# Reading a nanobody interface with ribosomal RNA large subunit methyltransferase E

The target is ribosomal RNA large subunit methyltransferase E from Acidiphilium cryptum: MTEETIGSRRRAAVRLKAARKHKPSSQKWLLRQLNDPYVAAAKERGFRSRAAFKLIELDEKFGLIGKGARVVDLGAAPGGWTQVALERGASRVVGIDLLDIDPIAGATLIKGDFQDESMETALAEILGGPADVVMSDMAPNTTGHTATDHLRIMGLAELALDFAFKHLAPGGAFVTKLFQGGAQGDMLNLLKRRFAQVRHAKPEASRKDSRELYLVATGYRPDAS

The starting binder is a nanobody of 118 residues: EVQLVESGGGLVQPGGSLTLSCAASGFTFRFYVMAWYRQAPGKKRELVAGILITGGTYYMDSVKGRFTISRDNAKNSVYLQMNSLRAEDTAVYYCAAEPLYGREDFYWGQGTLVTVSS

This is the structural model for those sequences.
């Protein structure tokens, strides 16, 4: 195995520097943050974020990124998913985020608002042909109100899907983040009409208290003939 | 500059109907989830209804079956048809356009008052 199974690996615990009494829930929360094995693994591997390991797991399970692939990374900052795509041999990676992203050799990363129509044209021009993978780890800042947060994440997923329907090559893959427990019926039906397989996944790299869930659609069919 | 302008609020009796309208400008309307929120005196602003880019809809439980959200992308407008109004529907209603990711707050209109009273 060229990469370790990070979620199952026990790391040396970081001890609290000033030993003081905390309430059990506060101490538990603090120790969890200090001992996140994926944060440590990302640092060791030169990945820009722990999110890289989510895509590694999805790719291992579903076979998303092949050598020579053209990949679009929506919500790319800080660049962890872009790094994984390049490691898997993508020939072109084009990414966009509202935030500046430090350059990554072999990728083109744009600062821009994906809700701006001109950004679709810009991404397609740089990509230079159909995408083999359209992937999105975009999420709103959470409000704490479940219905509002679900509406926002569904909107992001639909925006990413609109791009995929216009630019994805036959047989291509679409990956997006959703929140567990929200209504998805119309989106799932649309995906099942246009893709050979549609599946959900929760990577081990996702935090256990997170409601995030990934929708993975493979085998894109541009026409239903 | 983003603008959201609501209209159609007013005083109605319980059981009555109103249609709220929101005209939008300054952004790519078809790429935004549009929503209606409301705020009653002393309460937090709450999501009433939302309409997705593909036309899928969401409703809070207390208005489901009574309210209908719709959008017209050609007119950059979103609507809330409110039927069977109740006293607890009394609130200022706000049109919202949701920057779906990033670092900005929602775009909000100025609000339109709906009063349901006998």
């Amino acid at each position: 195995m060229t990469e370790e199974t990070i979620g199952s690996r026990r790391r040396a615990a970081v001890r609290l520097k000033a030993a003081r009494k905390h309430k059990p829930s506060s101490q538990k929360w603090l120790l969890r943050q200090l001992n996140d094995p994926y944060v440590a693994a990302a640092k060791e591997r030169g990945f820009r974020s722990r999110a890289a390991f989510k895509l590694i797991e999805l790719d291992e399970k579903f076979g998303l990124i092949g050598k020579g692939a053209r990949v679009v990374d929506l919500g790319a900052a800080p660049g962890g998913w872009t790094q994984v795509a390049l490691e898997r041999g993508a020939s072109r990676v084009v990414g966009i985020d509202l935030l500046d992203i430090d350059p990554i050799a072999g990728a083109t990363l744009i600062k821009g608002d994906f809700q701006d129509e001109s950004m679709e044209t810009a991404l397609a021009e740089i990509l230079g042909g159909p995408a083999d993978v359209v992937m999105s780890d975009m999420a709103p800042n959470t409000t704490g109100h479940t219905a509002t947060d679900h509406l926002r994440i569904m909107g992001l997923a639909e925006l990413a899907l609109d791009f995929a329907f216009k630019h994805l090559a036959p047989g291509g893959a679409f990956v997006t983040k959703l929140f567990q427990g929200g209504a998805q019926g119309d989106m799932l039906n649309l995906l099942k009409r246009r893709f050979a397989q549609v599946r959900h996944a929760k990577p081990e790299a996702s935090r256990k208290d997170s409601r995030e869930l990934y929708l993975v659609a493979t085998g894109y069919r541009p026409d239903a003939s | 500059e983003v603008q959201l302008v609501e209209s159609g609020g007013g005083l109605v009796q319980p059981g009555g109907s109103l249609t709220l309208s929101c005209a939008a400008s300054g952004f790519t309307f078809r790429f935004y989830v549009m929503a209606w929120y409301r705020q009653a005196p002393g309460k937090k602003r709450e999501l009433v209804a939302g309409i997705l880019i593909t036309g899928g809809t969401y409703y809070m439980d207390s208005v489901k079956g009574r309210f209908t959200i719709s959008r017209d992308n050609a007119k950059n407008s979103v609507y809330l048809q409110m039927n069977s109004l109740r006293a607890e529907d009394t609130a200022v209603y706000y049109c919202a356009a949701e920057p779906l990711y990033g670092r900005e707050d929602f775009y909000w209109g100025q609000g339109t008052l709906v009063t349901v009273s006998s």

Numbering runs sequentially along each chain, without an antibody scheme. Every structure and binding effect here is computed rather than measured.

The site centres on a helical stretch of the target that includes Leu151, Arg152, Glu158 and Leu159. Of the nanobody's three binding loops, CDR1 lies against target residues Gln115 to Glu117, CDR2 meets target Glu158, and CDR3 reaches from target Arg152 to a hydrophobic patch formed by the target's Leu98, Phe114, Met138 and Leu156. Each design makes substitutions in the running best, initially the starting binder.

## The hydrophobic patch and the rim

What the Y101H variant does to predicted binding, relative to the running best, is essentially nothing. Binder Tyr101 covers the hydrophobic patch and hydrogen-bonds to the backbone of target Phe114. Histidine keeps only the target's Leu98 and Met138 but hydrogen-bonds to its Asp97, while binder Arg103 gains polar contacts with target Asp113 and Gln115. These gains may offset the lost packing. The substitution is not kept.

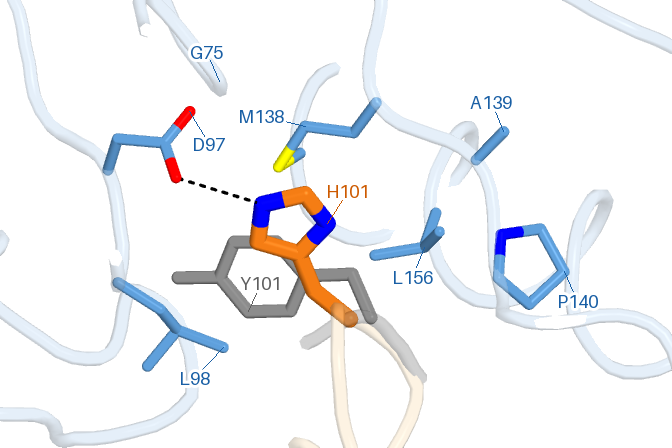
Y101H, with the old side chain gray, the new one orange, and target residues including Asp97, Leu98 and Met138 blue. Only one of the repeated predictions is pictured each time, with dashes for its possible hydrogen bonds; the discussion ignores those that don't recur across predictions.

The G56K+Y101L variant's affinity for the target is estimated to be far higher than that of the running best. Where binder Gly56 only grazes target Asp186, lysine supplies the length and positive charge for a salt bridge. Binder Leu101 gives up tyrosine's hydrogen bond but still covers the patch, and binder Tyr58 shifts from target Ala147 to a hydrogen bond with target His150. Neither substitution can take sole credit, and both are carried forward.

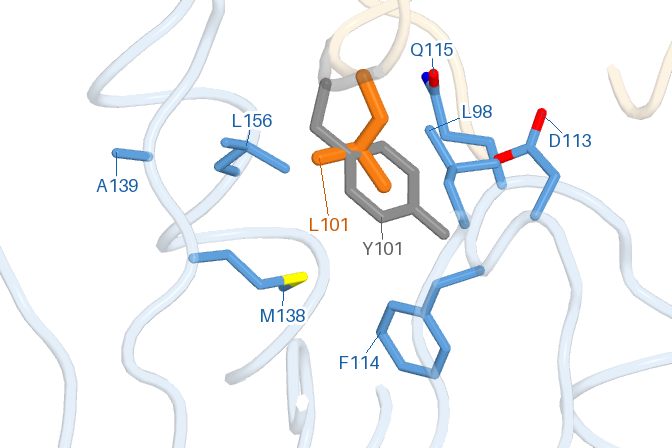
Y101L beside target Leu98, Phe114, Met138 and Leu156.

The T28H+R30N+Y58N change is predicted to hurt binding severely. Beforehand, binder Thr28 hydrogen-bonds to the backbone of target Glu117, binder Arg30 pairs with that residue's charge, and binder Tyr58 rests against target His150 and Leu151. The variant cannot be placed reliably on the target, so its contacts are unknown. Losing a charge and an aromatic ring in separate regions plausibly costs too much, and the running best stays.

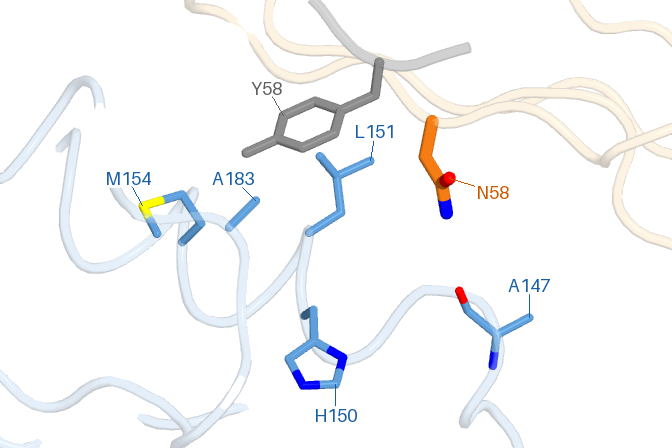
Y58N with target His150, Leu151 and Met154.

## Along the central helix

When I53L is applied, binding to the target should strengthen, according to the prediction. Both isoleucine and leucine at binder position 53 lie against target Glu158 and Leu159 and make a backbone hydrogen bond to the glutamate. Leucine branches farther from the backbone and may fit more comfortably, but the contacts do not explain the gain. I53L is carried forward.

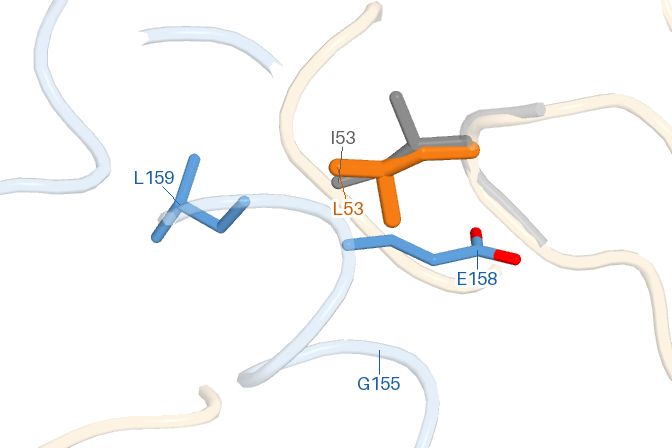
I53L next to target Gly155, Glu158 and Leu159.

The likely effect of P99N+D105G+F106V is that modelled binding gets slightly stronger. Binder position 99 only brushes target Gln115, before and after. Binder Asp105 has no stable partner on the target, whereas glycine makes a backbone hydrogen bond to target Arg152. Binder Val106 largely gives up phenylalanine's packing against target Thr148 and Arg152. Glycine's flexibility may let the loop settle, though its share is not isolated. All three join the running best.

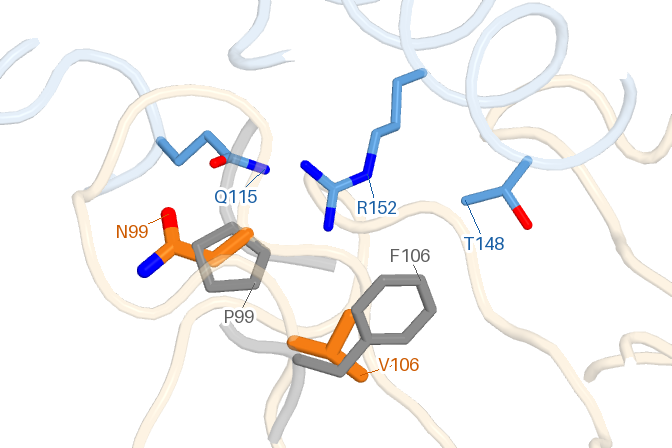
F106V and P99N with target Gln115, Thr148 and Arg152.

Relative to the running best, E98F+N99Y+L101K does essentially nothing to computed binding. Binder position 98 trades a salt bridge with target Arg152 for packing on the helix, and binder Glu104 takes over the bridge. Binder Tyr99 gains a backbone hydrogen bond to the same arginine as binder Gly105 loses one. Binder Lys101 leaves most of the hydrophobic patch but bonds to the backbone of target Ala139. The exchanges appear to cancel, and none is kept.

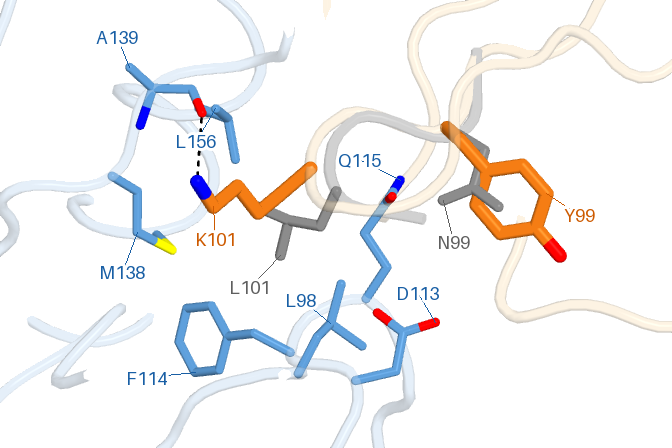
L101K and N99Y among target Gln115, Met138, Ala139 and Leu156.

## Between CDR1 and the helix

The affinity of Y32S+V33I+T54H is estimated to be far lower than that of the running best. Binder Ser32 scarcely reaches target Gln115, which tyrosine lies against. Binder Ile33 meets target Leu151, Arg152 and Gly155, where valine makes little contact. Binder His54 replaces threonine's side-chain hydrogen bond to target Glu158 with one to target Asp162. CDR1 also loses contacts with target Asp116 and Glu117, suggesting a shifted binder, but no single cause is established. The design is dropped.

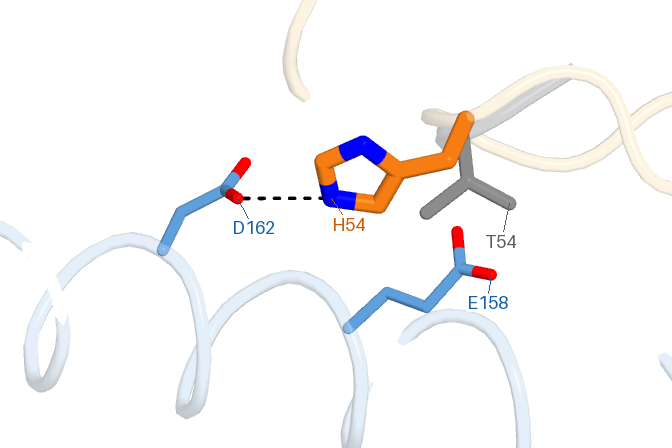
T54H beside target Glu158 and Asp162.

The T28Y+R30D+L101V change is expected to hurt binding. Binder Tyr28 still touches target Glu117 but lacks threonine's hydrogen bond. Binder Arg30 forms salt bridges with target Glu117 and Glu120, whereas aspartate, probably repelled by those acids, makes no lasting contact. The shorter binder Val101 reaches only target Leu98 in the patch. Any of these losses could matter, and the running best stands.

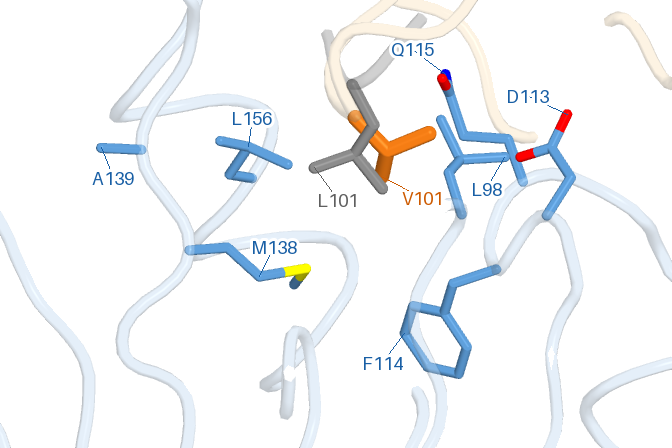
L101V with target Leu98, Phe114, Met138 and Leu156.

When T54S+R103P is applied, predicted binding should persist about unchanged. Binder Ser54 loses threonine's packing but keeps its backbone and side-chain hydrogen bonds to target Glu158, so the methyl group seems dispensable. Binder Arg103 only skims target Asn141, leaving little to lose when proline makes no stable contact. Neither is adopted.

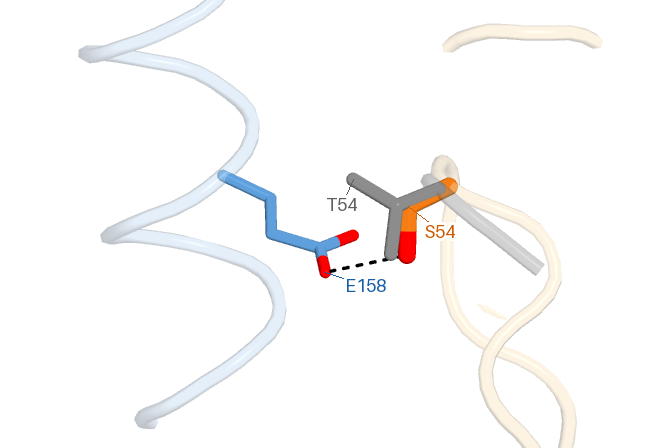
T54S next to target Glu158.

## Around target Arg152

The likely effect of L100H+R103Q is that computed binding gets neither stronger nor weaker. Binder Leu100 sits against target Gln115, Arg152, Gly155 and Leu156. Histidine loses the arginine contact but keeps the backbone hydrogen bond to target Gln115 and adds one from its side chain, perhaps an even trade. Binder position 103 remains peripheral as glutamine. The running best is unchanged.

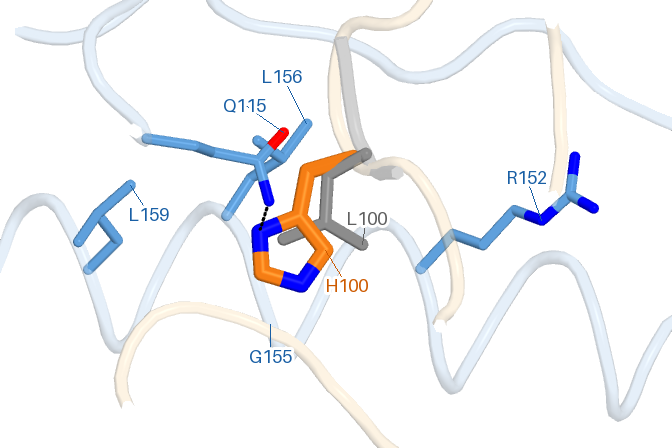
L100H among target Gln115, Arg152, Gly155 and Leu156.

What V106D does to modelled binding is essentially nothing. Binder Val106 hardly meets target Arg152, while aspartate forms a salt bridge with it. However, binder Gly105 loses its bond to that arginine, and binder Leu101 slips off target Leu98. A new ion pair must also repay the cost of shedding water, which may further limit its value. V106D is not kept.

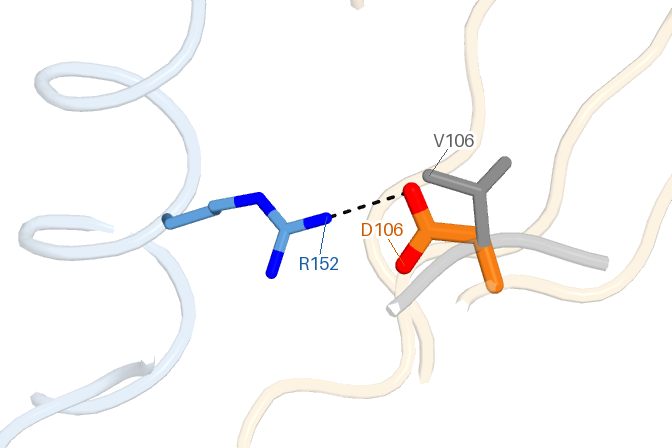
V106D beside target Arg152.

The T54S+E98L variant's affinity is estimated to be close to that of the running best. Binder Ser54 again preserves the hydrogen bonds to target Glu158. At binder position 98, leucine replaces the salt bridge to target Arg152 with packing against that residue and target Leu151. As with phenylalanine earlier, nonpolar contact seems able to stand in for the charge. Neither substitution goes forward.

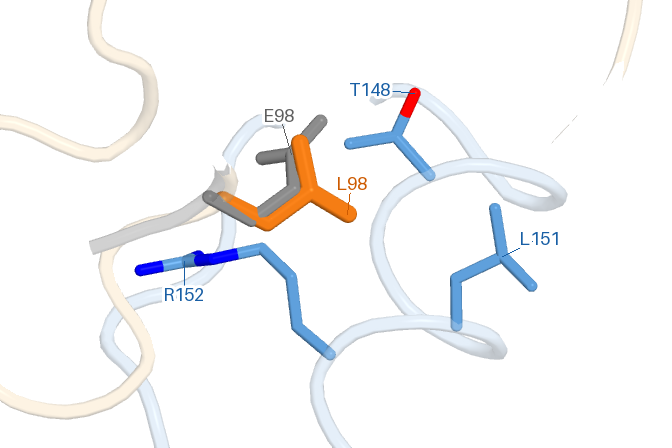
E98L with target Thr148, Leu151 and Arg152.

## Around target Gln115

The F31R change is predicted to hurt binding slightly. Binder Phe31 spreads across target Gln115, Asp116, Glu117 and Leu159. Arginine keeps most of this, adding hydrogen bonds to the target backbone and a salt bridge with target Glu120, but binder Thr28 loses its hold on target Glu117. The added polar contacts apparently fall short of replacing the ring and the neighbouring bond, so phenylalanine stays.

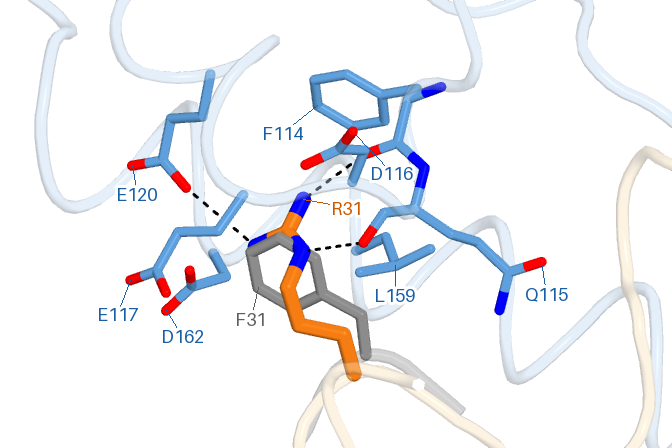
F31R among target Gln115, Glu117, Glu120 and Leu159.

When N99G+L101Y is applied, binding is expected to weaken. Binder position 99 stays at the fringe of target Gln115. Binder Tyr101 keeps the target's Leu98 and Met138 but exchanges its Phe114 and Leu156 for Gly75 and Ala139, bonding to the alanine's backbone. Binder Leu100 also loses contact with target Arg152. Leucine may suit the patch better, although glycine could also loosen the loop. Both substitutions are discarded.

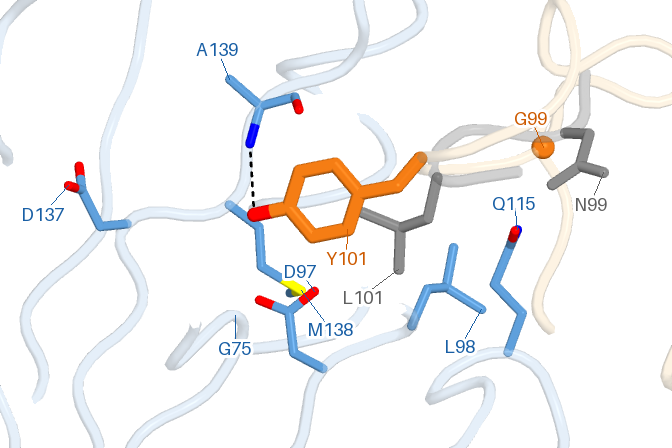
L101Y and N99G with target Gly75, Leu98, Gln115, Met138 and Ala139.

The likely effect of Y32W is that predicted binding stays about level. Either ring at binder position 32 leans on target Gln115, and the larger one finds no further partner, which may be why it adds nothing. Tyrosine is retained.

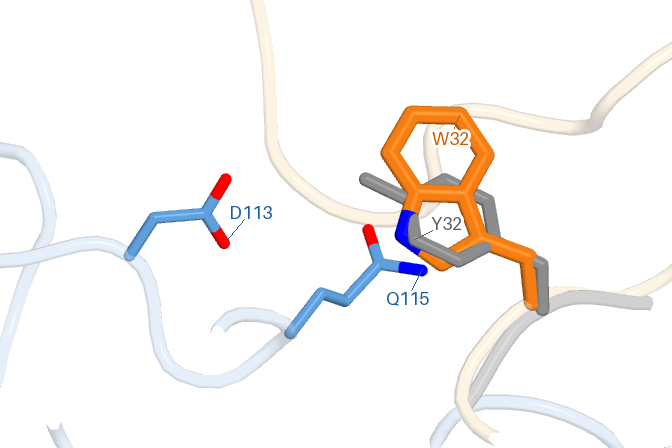
Y32W next to target Asp113 and Gln115.

## Beside target Glu158

Relative to the running best, T54Y does essentially nothing to computed binding. Binder Tyr54 keeps the backbone hydrogen bond to target Glu158 but loses the side-chain one, instead bonding to target Asp162 and touching target Phe165 and Leu190. Elsewhere, contacts with target His150 and Leu98 disappear, possibly cancelling the gain. Bulk at this position is therefore unlikely by itself to explain the earlier result for the design containing T54H. Threonine stays.

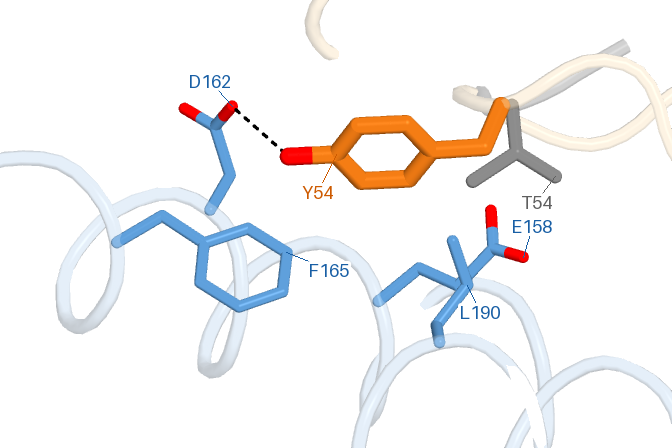
T54Y with target Glu158, Asp162, Phe165 and Leu190.

## What the target wants from a binder

The best design overall carries I53L+G56K+P99N+Y101L+D105G+F106V and is predicted to bind far better than the start: EVQLVESGGGLVQPGGSLTLSCAASGFTFRFYVMAWYRQAPGKKRELVAGILLTGKTYYMDSVKGRFTISRDNAKNSVYLQMNSLRAEDTAVYYCAAENLLGREGVYWGQGTLVTVSS

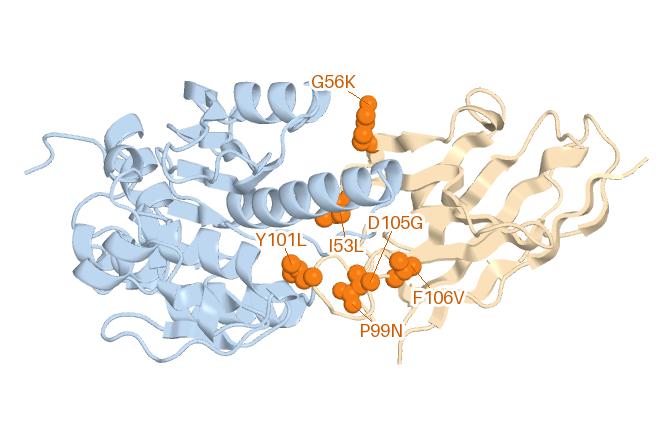
The final complex, with the target pale blue, the binder pale orange, and side chains that differ from the start as orange spheres.

The predictions favor a nonpolar centre secured by backbone hydrogen bonds. Binder Phe31 and Leu100 hold target Gln115, binder Leu101 covers the hydrophobic patch, and binder Leu52 and Leu53 lie along the helix, with leucine preferred to isoleucine at 53. At the rim, the favored design sets binder Arg30 and Lys56 against target acids, with hydrogen bonds from the binder's Thr28, Tyr58 and Gly105, though the evidence for these comes from combined substitutions.

Binder position 54 accepts threonine, serine or tyrosine, position 32 accepts tyrosine or tryptophan, and positions 98, 100, 103 and 106 tolerate the later alternatives without predicted gain. The predictions mildly disfavor arginine at 31. They weigh more heavily against combinations that remove Arg30 while shrinking position 58 or 101, that pair Gly99 with Tyr101, or that join Ser32, Ile33 and His54. An added salt bridge or larger ring is best judged together with the contacts it displaces.